This site posed the problem of binding a surface where charged and greasy side chains lie close together. The target was a DUF551 domain-containing protein from Pedobacter, possibly just one domain of it, and the binder was a nanobody. Effects on binding were inferred from computed structures and their computed interface quality, and nothing was measured.

Target: MKNNMDWTRVEDGLPDREMDLLVCTSTYYIGIGWYYMDTRQWDFEIQKHTEADLGEVTHWMPLPKPPEN

Starting nanobody: EVQLQESGGGLVQAGGSLRLSCAASGRTSLIKVMGWFRQAPGKEREFVAEITLSRGRAYYADSVKGRFTISRDNAKNTVYLQMNSLKPEDTAVYYCAAIVVGDYEFDYWGQGTQVTVSS

This is the structural model for those sequences.
Amino acid sequence: MKNNMDWTRVEDGLPDREMDLLVCTSTYYIGIGWYYMDTRQWDFEIQKHTEADLGEVTHWMPLPKPPEN
Amino acid sequence: EVQLQESGGGLVQAGGSLRLSCAASGRTSLIKVMGWFRQAPGKEREFVAEITLSRGRAYYADSVKGRFTISRDNAKNTVYLQMNSLKPEDTAVYYCAAIVVGDYEFDYWGQGTQVTVSS
């Protein structure tokens, strides 16, 4: 069973691997991010020119598998 | 699908060095993380090191920090494990493994290469 559609709250667990994930923030931004286990910080794949405060990551989940065709 | 092939194993004296290679083939653009695991006889497979292919960031088991270095050559779809200051307890079959996009766990494994460190 894949858990790709189940959000994990950061209070319930943090990623144990640095890899691209789907993240949701306190301002409801949803996008690609990852967690640095050594510095205990999140980072985002954000387009240049984005100036808004995205808030804190509140939830994460694995990215979905790519389509078959 | 992805195929992984390790090479570079062998017999070495304690204190010596070896460099392992893992070449990926098939749908290699799907690979996001590559890593190394090892299994000694009668023991469970254990994590050694992993690297994110896009960012080049590496993580290591405590038992190998400072002695082993994982690196990648994305143009060749290959990762390396430089093993220095080898100890007899490093003796094991070393496996290359990969995580592809959409997975969170290592689902692709090589056949393994034997590393034997003599005292």

Numbering runs sequentially along each chain, without an antibody scheme. One target loop presented D16, R17, E18, M19 and D20, and another ran from P62 to P66. Strands supplied L21, W34, Y36 and W60. The starting nanobody met the charged loop with E50, R55 and R57 of CDR2, while Y104 of CDR3 lay against a hydrophobic patch beside it.

## Trial 1: Y59->I and E105->Y

The variant with Y59->I in CDR2 and E105->Y in CDR3 was predicted to perform better than the starting design. Y59 had hydrogen-bonded to target E18 and rested on M37, whereas I59 leaned on target R17. Y105 only grazed R17, giving up the glutamate's salt bridge. Binder R55 also moved from target E18 and D20 to a salt bridge with D43 and a hydrogen bond with Y36. That rearrangement may have helped, though neither substitution was isolated. Both were carried forward in the running best.

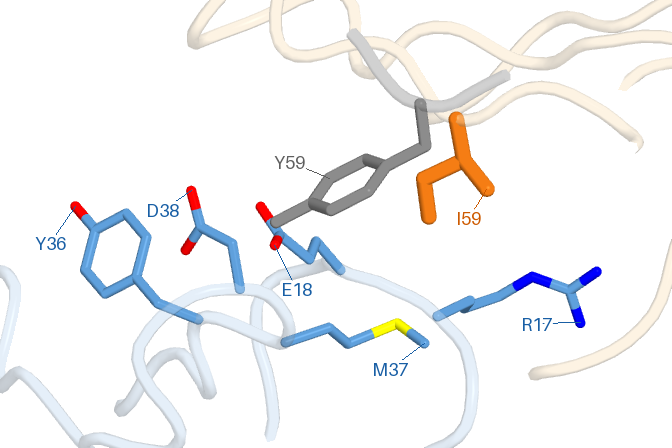
Y59->I near target R17, E18 and M37, with the old side chain gray, the new one orange and target residues blue. Each close-up shows one of several predicted models, with close polar atoms joined by dashes; some don't hold up in repeat predictions, and the text doesn't count them.

## Trial 2: V101->T and G102->E

The predicted effect of V101->T with G102->E, both in CDR3, was weaker binding. V101 had rested on target P66. T101 instead hydrogen-bonded to the backbone of L63 and P64, and E102 made a backbone hydrogen bond with L63. Binder R55, however, lost target Y36 and D43, so the new bonds may have come at CDR2's expense. The pair was dropped.

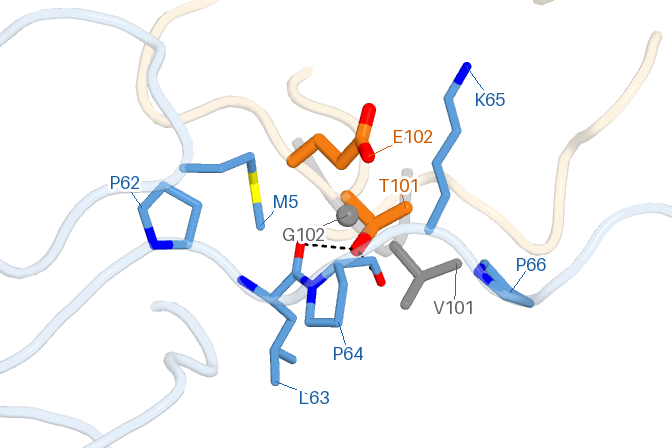
V101->T and G102->E beside target P62 through P66.

## Trial 3: V33->Q and R55->M

Changing V33->Q in CDR1 and R55->M in CDR2 hurt predicted binding badly. V33 had only brushed target E18 and M19, while R55 had engaged W34, Y36 and D43. The variant could not be placed reliably on the target. Methionine cannot form a salt bridge, a plausible cause, but the glutamine may also have contributed.

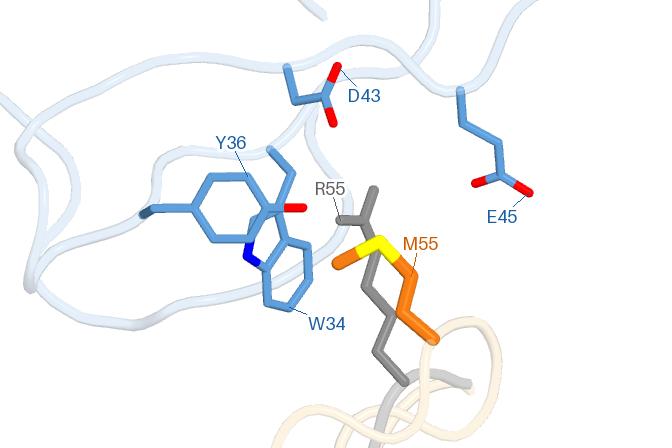
R55->M with target W34, Y36, D43 and E45.

## Trial 4: D103->W and Y104->R

The CDR3 variant D103->W, Y104->R performed far worse than the running best in the prediction. D103 had paired with target K65. Y104 had hydrogen-bonded to target D16 and the R17 backbone while lying against M19, L21, W60 and P62. No dependable binding geometry emerged, perhaps because a charge pair was removed and a charge was introduced at a greasy patch.

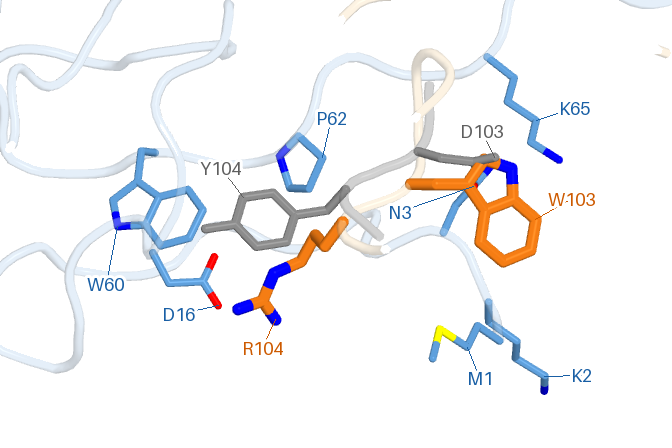
D103->W and Y104->R near target D16, W60, P62 and K65.

## Trial 5: V33->A and D103->Y

With V33->A and D103->Y, binding was expected to become much weaker. A33 had no consistent contact with the target. Y103 lay against target K65 but could not complement its charge, and neighboring Y104 lost target P62. The aspartate may have helped seat CDR3, although the smaller residue at 33 could have shared the blame.

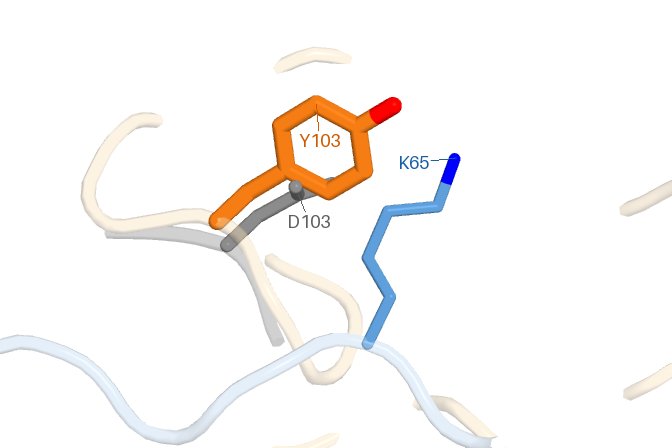
D103->Y beside target K65.

## Trial 6: R55->Y

The R55->Y change alone was very damaging to modelled binding. Tyrosine kept the contact with target W34 but lost the hydrogen bond to Y36 and the salt bridge to D43. A new bridge between binder K32 and target D20 did not compensate. Packing on the tryptophan was apparently insufficient without arginine's polar tip.

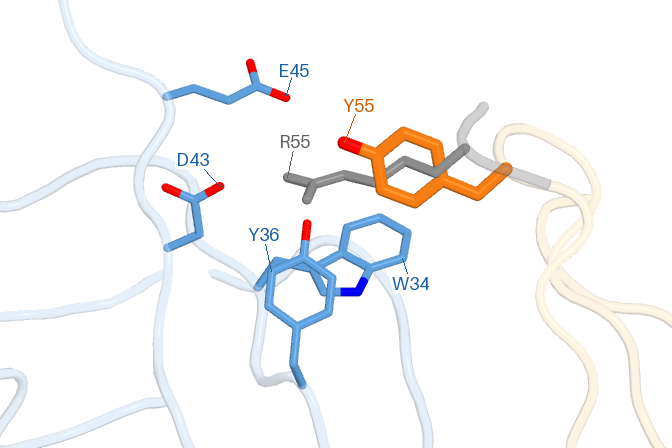
R55->Y among target W34, Y36, D43 and E45.

## Trial 7: R57->H

The CDR2 variant R57->H was computed to perform worse than the running best. Arginine had lain along target Y36 and formed salt bridges with E18 and D38. Histidine retained only E18, through packing and a hydrogen bond. Being shorter and mostly neutral, it probably could not span these acids.

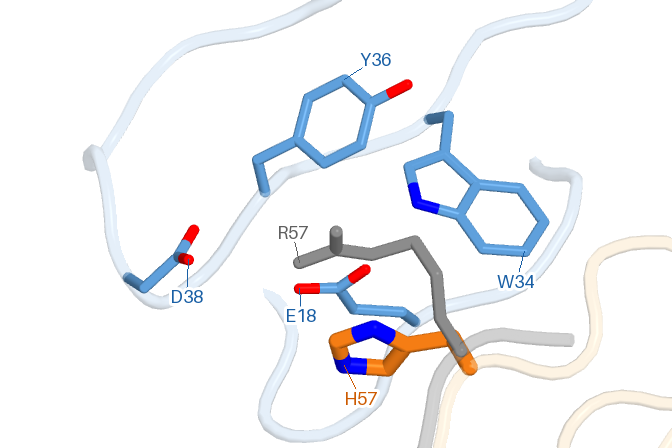
R57->H with target E18, W34, Y36 and D38.

## Trial 8: R57->Q and D103->S

The computed result of R57->Q with D103->S was far weaker binding. Q57 merely rested on target E18, and S103 left target K65 for a glancing contact with M19. Binder Y104 again lost target P62. Removing charge pairs from both CDR2 and CDR3 could explain the size of the loss.

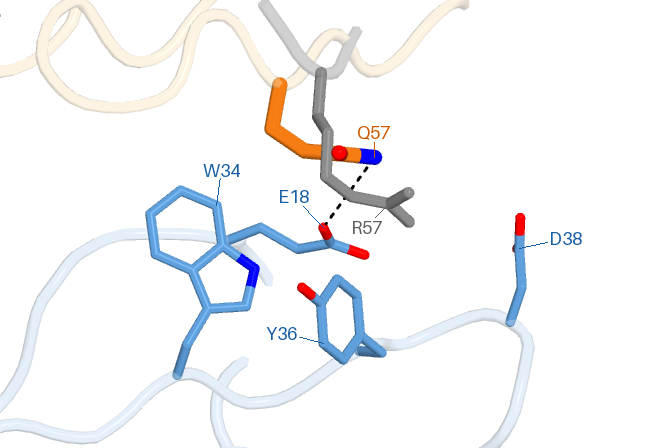
R57->Q near target E18, Y36 and D38.

## Trial 9: R55->Q and D103->E

Together, R55->Q and D103->E hurt predicted binding. Q55 preserved the contact with target W34 and the hydrogen bond to Y36, but not the bridge to D43. E103 still paired with target K65, though binder Y104 slipped off P62. Retaining some polar interactions may be why this loss was milder than earlier ones at these positions.

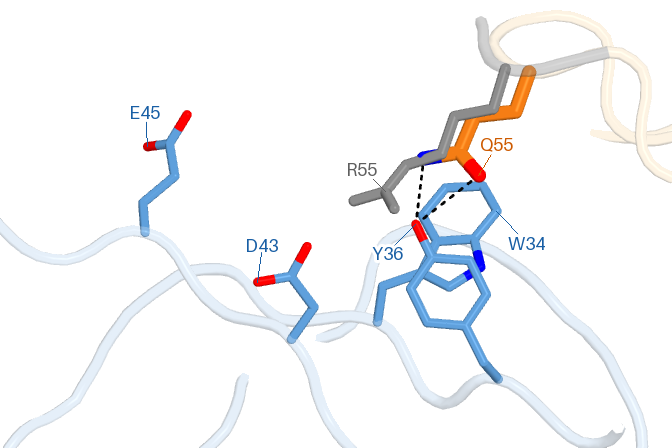
R55->Q facing target W34, Y36 and D43.

## Trial 10: V33->K and R55->V

The V33->K, R55->V variant was predicted to fare far worse than the running best. Its position on the target was unresolved, so new contacts could not be read. Valine lacks the length and charge with which R55 had reached target D43, and lysine added bulk and charge near target M19. Either could have been responsible.

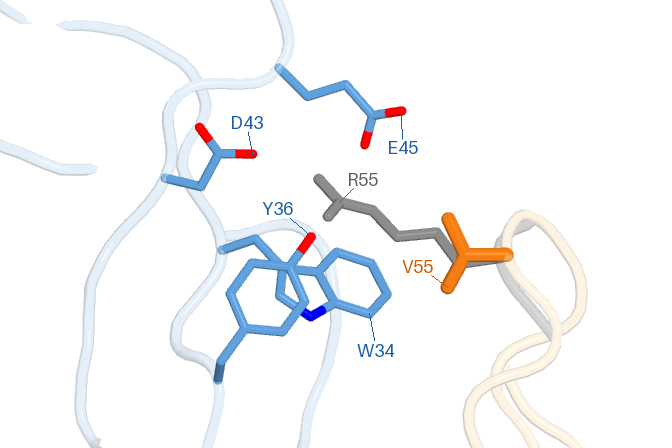
R55->V, laid onto the running best's pose, with target W34, Y36, D43 and E45.

## Trial 11: E50->M and Y105->F

Substituting E50->M in CDR2 and Y105->F in CDR3 was expected to weaken binding greatly. E50 had formed a salt bridge with target R17, which Y105 scarcely reached. The model found no trustworthy complex. Losing the charge pair seemed a likelier cause than losing a peripheral hydroxyl, but the substitutions were not separated.

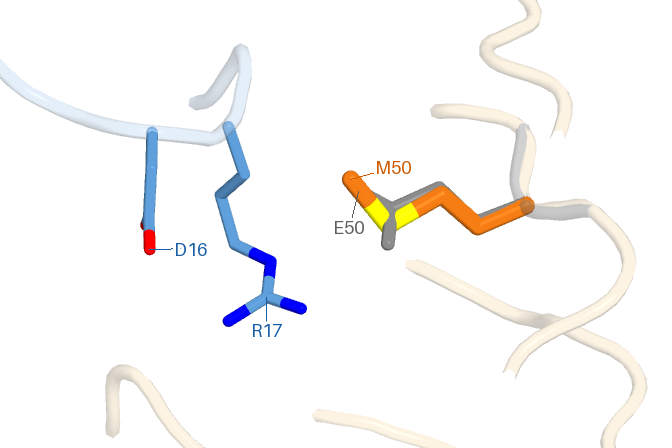
E50->M, laid onto the running best's pose, beside target D16 and R17.

## Trial 12: S54->E and Y104->L

Combining S54->E in CDR2 with Y104->L severely harmed modelled binding. S54 had only skimmed target W34, and the variant had no reliable placement. Leucine is hydrophobic but lacks the ring and hydroxyl that let Y104 combine packing with hydrogen bonding. The glutamate may also have been unwelcome near target D20.

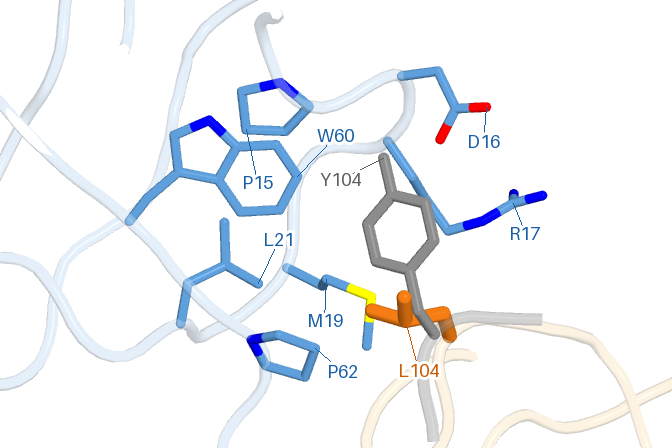
Y104->L with target D16, R17, M19, L21, W60 and P62.

## Trial 13: T52->S

The CDR2 variant T52->S performed better than the running best in the prediction. Threonine had touched target E18 and W34, and serine kept only W34. Elsewhere, binder I59 gained contact with target M37, and binder F106 with R17. Removing a methyl group may have let the surfaces settle together more comfortably. S52 was carried forward.

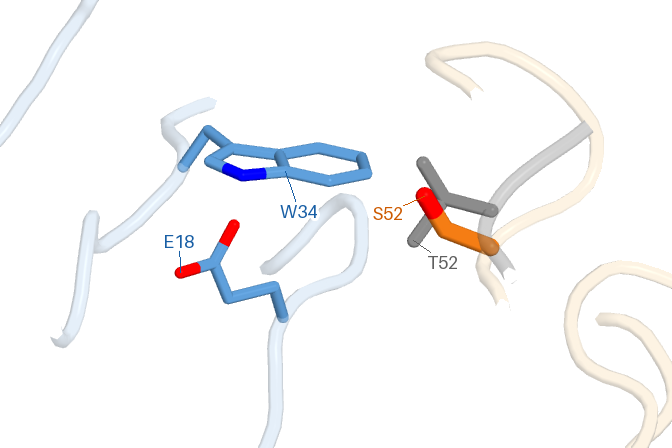
T52->S between target E18 and W34.

## Trial 14: E50->Q and Y104->K

The modelled effect of E50->Q with Y104->K was much weaker binding. No credible complex was obtained. Glutamine removed the charge that had paired with target R17, and lysine put a charged, flexible chain where a ring had met M19, L21 and W60. Both were plausible liabilities, as earlier variants at these positions suggested.

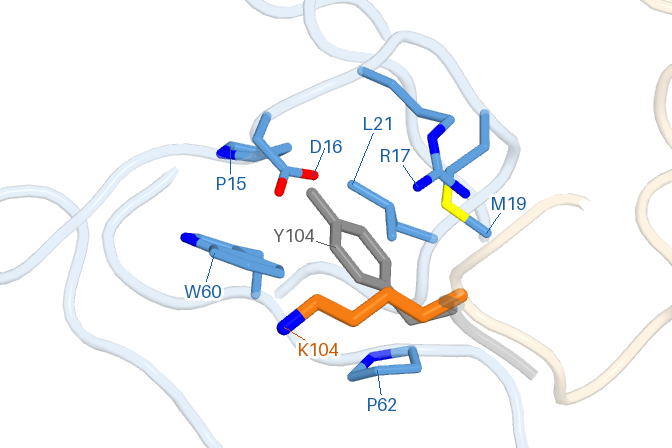
Y104->K near target D16, R17, M19, L21 and W60.

## Trial 15: R55->M and G102->Q

The R55->M and G102->Q changes hurt computed binding heavily. M55 lay against target E18, W34 and Y36, without arginine's hydrogen bond or salt bridge. Q102 made a backbone hydrogen bond to target L63, but binder V101 lost P66 and I59 lost R17. Nonpolar contact again seemed a poor replacement for R55, although the side chain added at 102 may also have mattered.

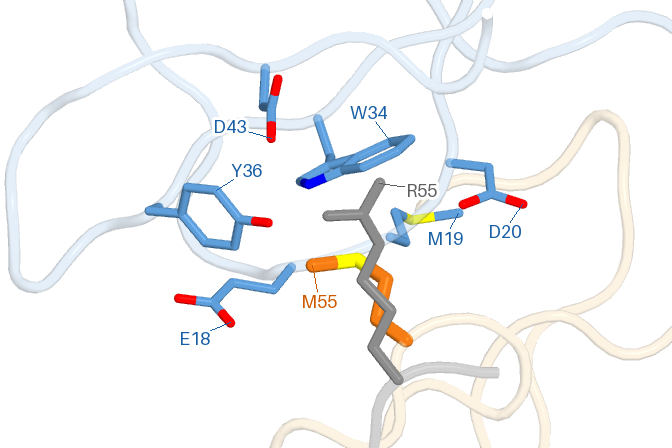
R55->M against target E18, W34, Y36 and D43.

## Trial 16: K32->L and V100->T

The variant with K32->L in CDR1 and V100->T in CDR3 was predicted to outperform the running best. Neither original residue had held a consistent target contact, nor did T100, and L32 only brushed target M19, D20 and L63. Binder L30 now reached target P66, S54 hydrogen-bonded to D20, and G102 made a backbone bond with L63, while the contacts gained in trial 13 disappeared. The benefit may have been indirect, through loop positioning, but similar contacts had appeared in poorer variants and did not fully explain it. Both substitutions were kept.

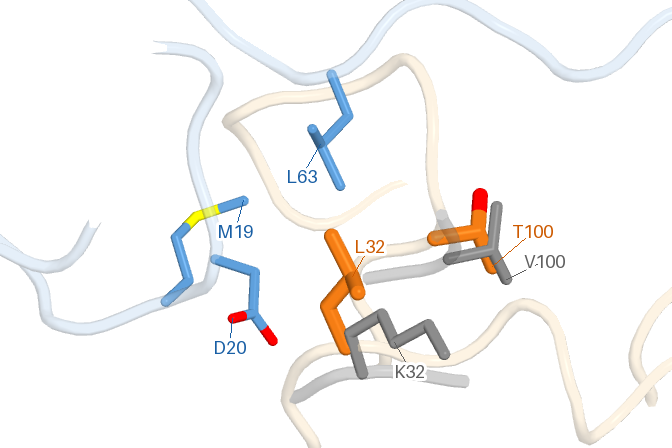
K32->L and V100->T with target M19, D20 and L63.

## Trial 17: S54->R and Y105->W

With S54->R and Y105->W, the predicted result was weaker binding. R54 replaced serine's hydrogen bond to target D20 with salt bridges to D20 and E45. W105, like the tyrosine, hardly met target R17. These contacts did not account for the decline, and the pair was discarded.

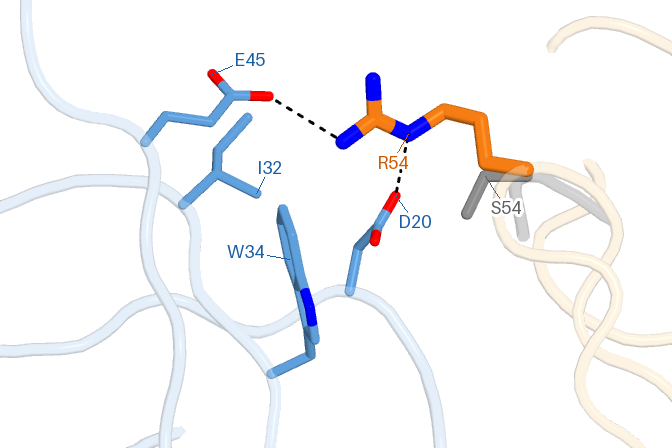
S54->R near target D20, W34 and E45.

## What this target wants

The best design overall came from trial 16 and carried K32->L, T52->S, Y59->I, V100->T and E105->Y. It was predicted to bind far better than the start, with a confidently modelled interface.

Final nanobody: EVQLQESGGGLVQAGGSLRLSCAASGRTSLILVMGWFRQAPGKEREFVAEISLSRGRAIYADSVKGRFTISRDNAKNTVYLQMNSLKPEDTAVYYCAAITVGDYYFDYWGQGTQVTVSS

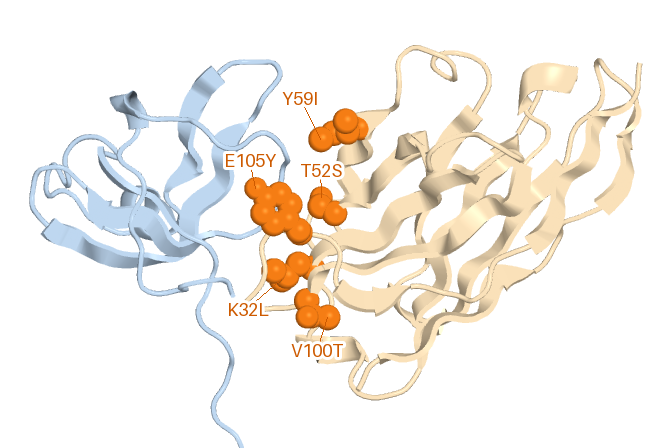
The final complex, with the target pale blue, the binder pale orange and side chains that differ from the start as orange spheres.

The predictions favor long, positive side chains at binder 55 and 57: one arginine lying on target W34 and reaching Y36 and D43, the other spanning E18 and D38. Single substitutions supported both. They also favor glutamate at 50 for target R17, aspartate at 103 for target K65, and tyrosine at 104 to hydrogen-bond with D16 and R17 while covering M19, L21, W60 and P62. Those positions were only changed in pairs, so their individual importance is less certain.

Around this core, the predictions favor a small serine at 52 and, more tentatively, serine at 54, glycine at 102, and aliphatic residues at 32, 59 and 101. They argue against removing the core charges, replacing Y104 with an aliphatic or basic residue, and assuming that an extra salt bridge or hydrogen bond will improve the whole interface.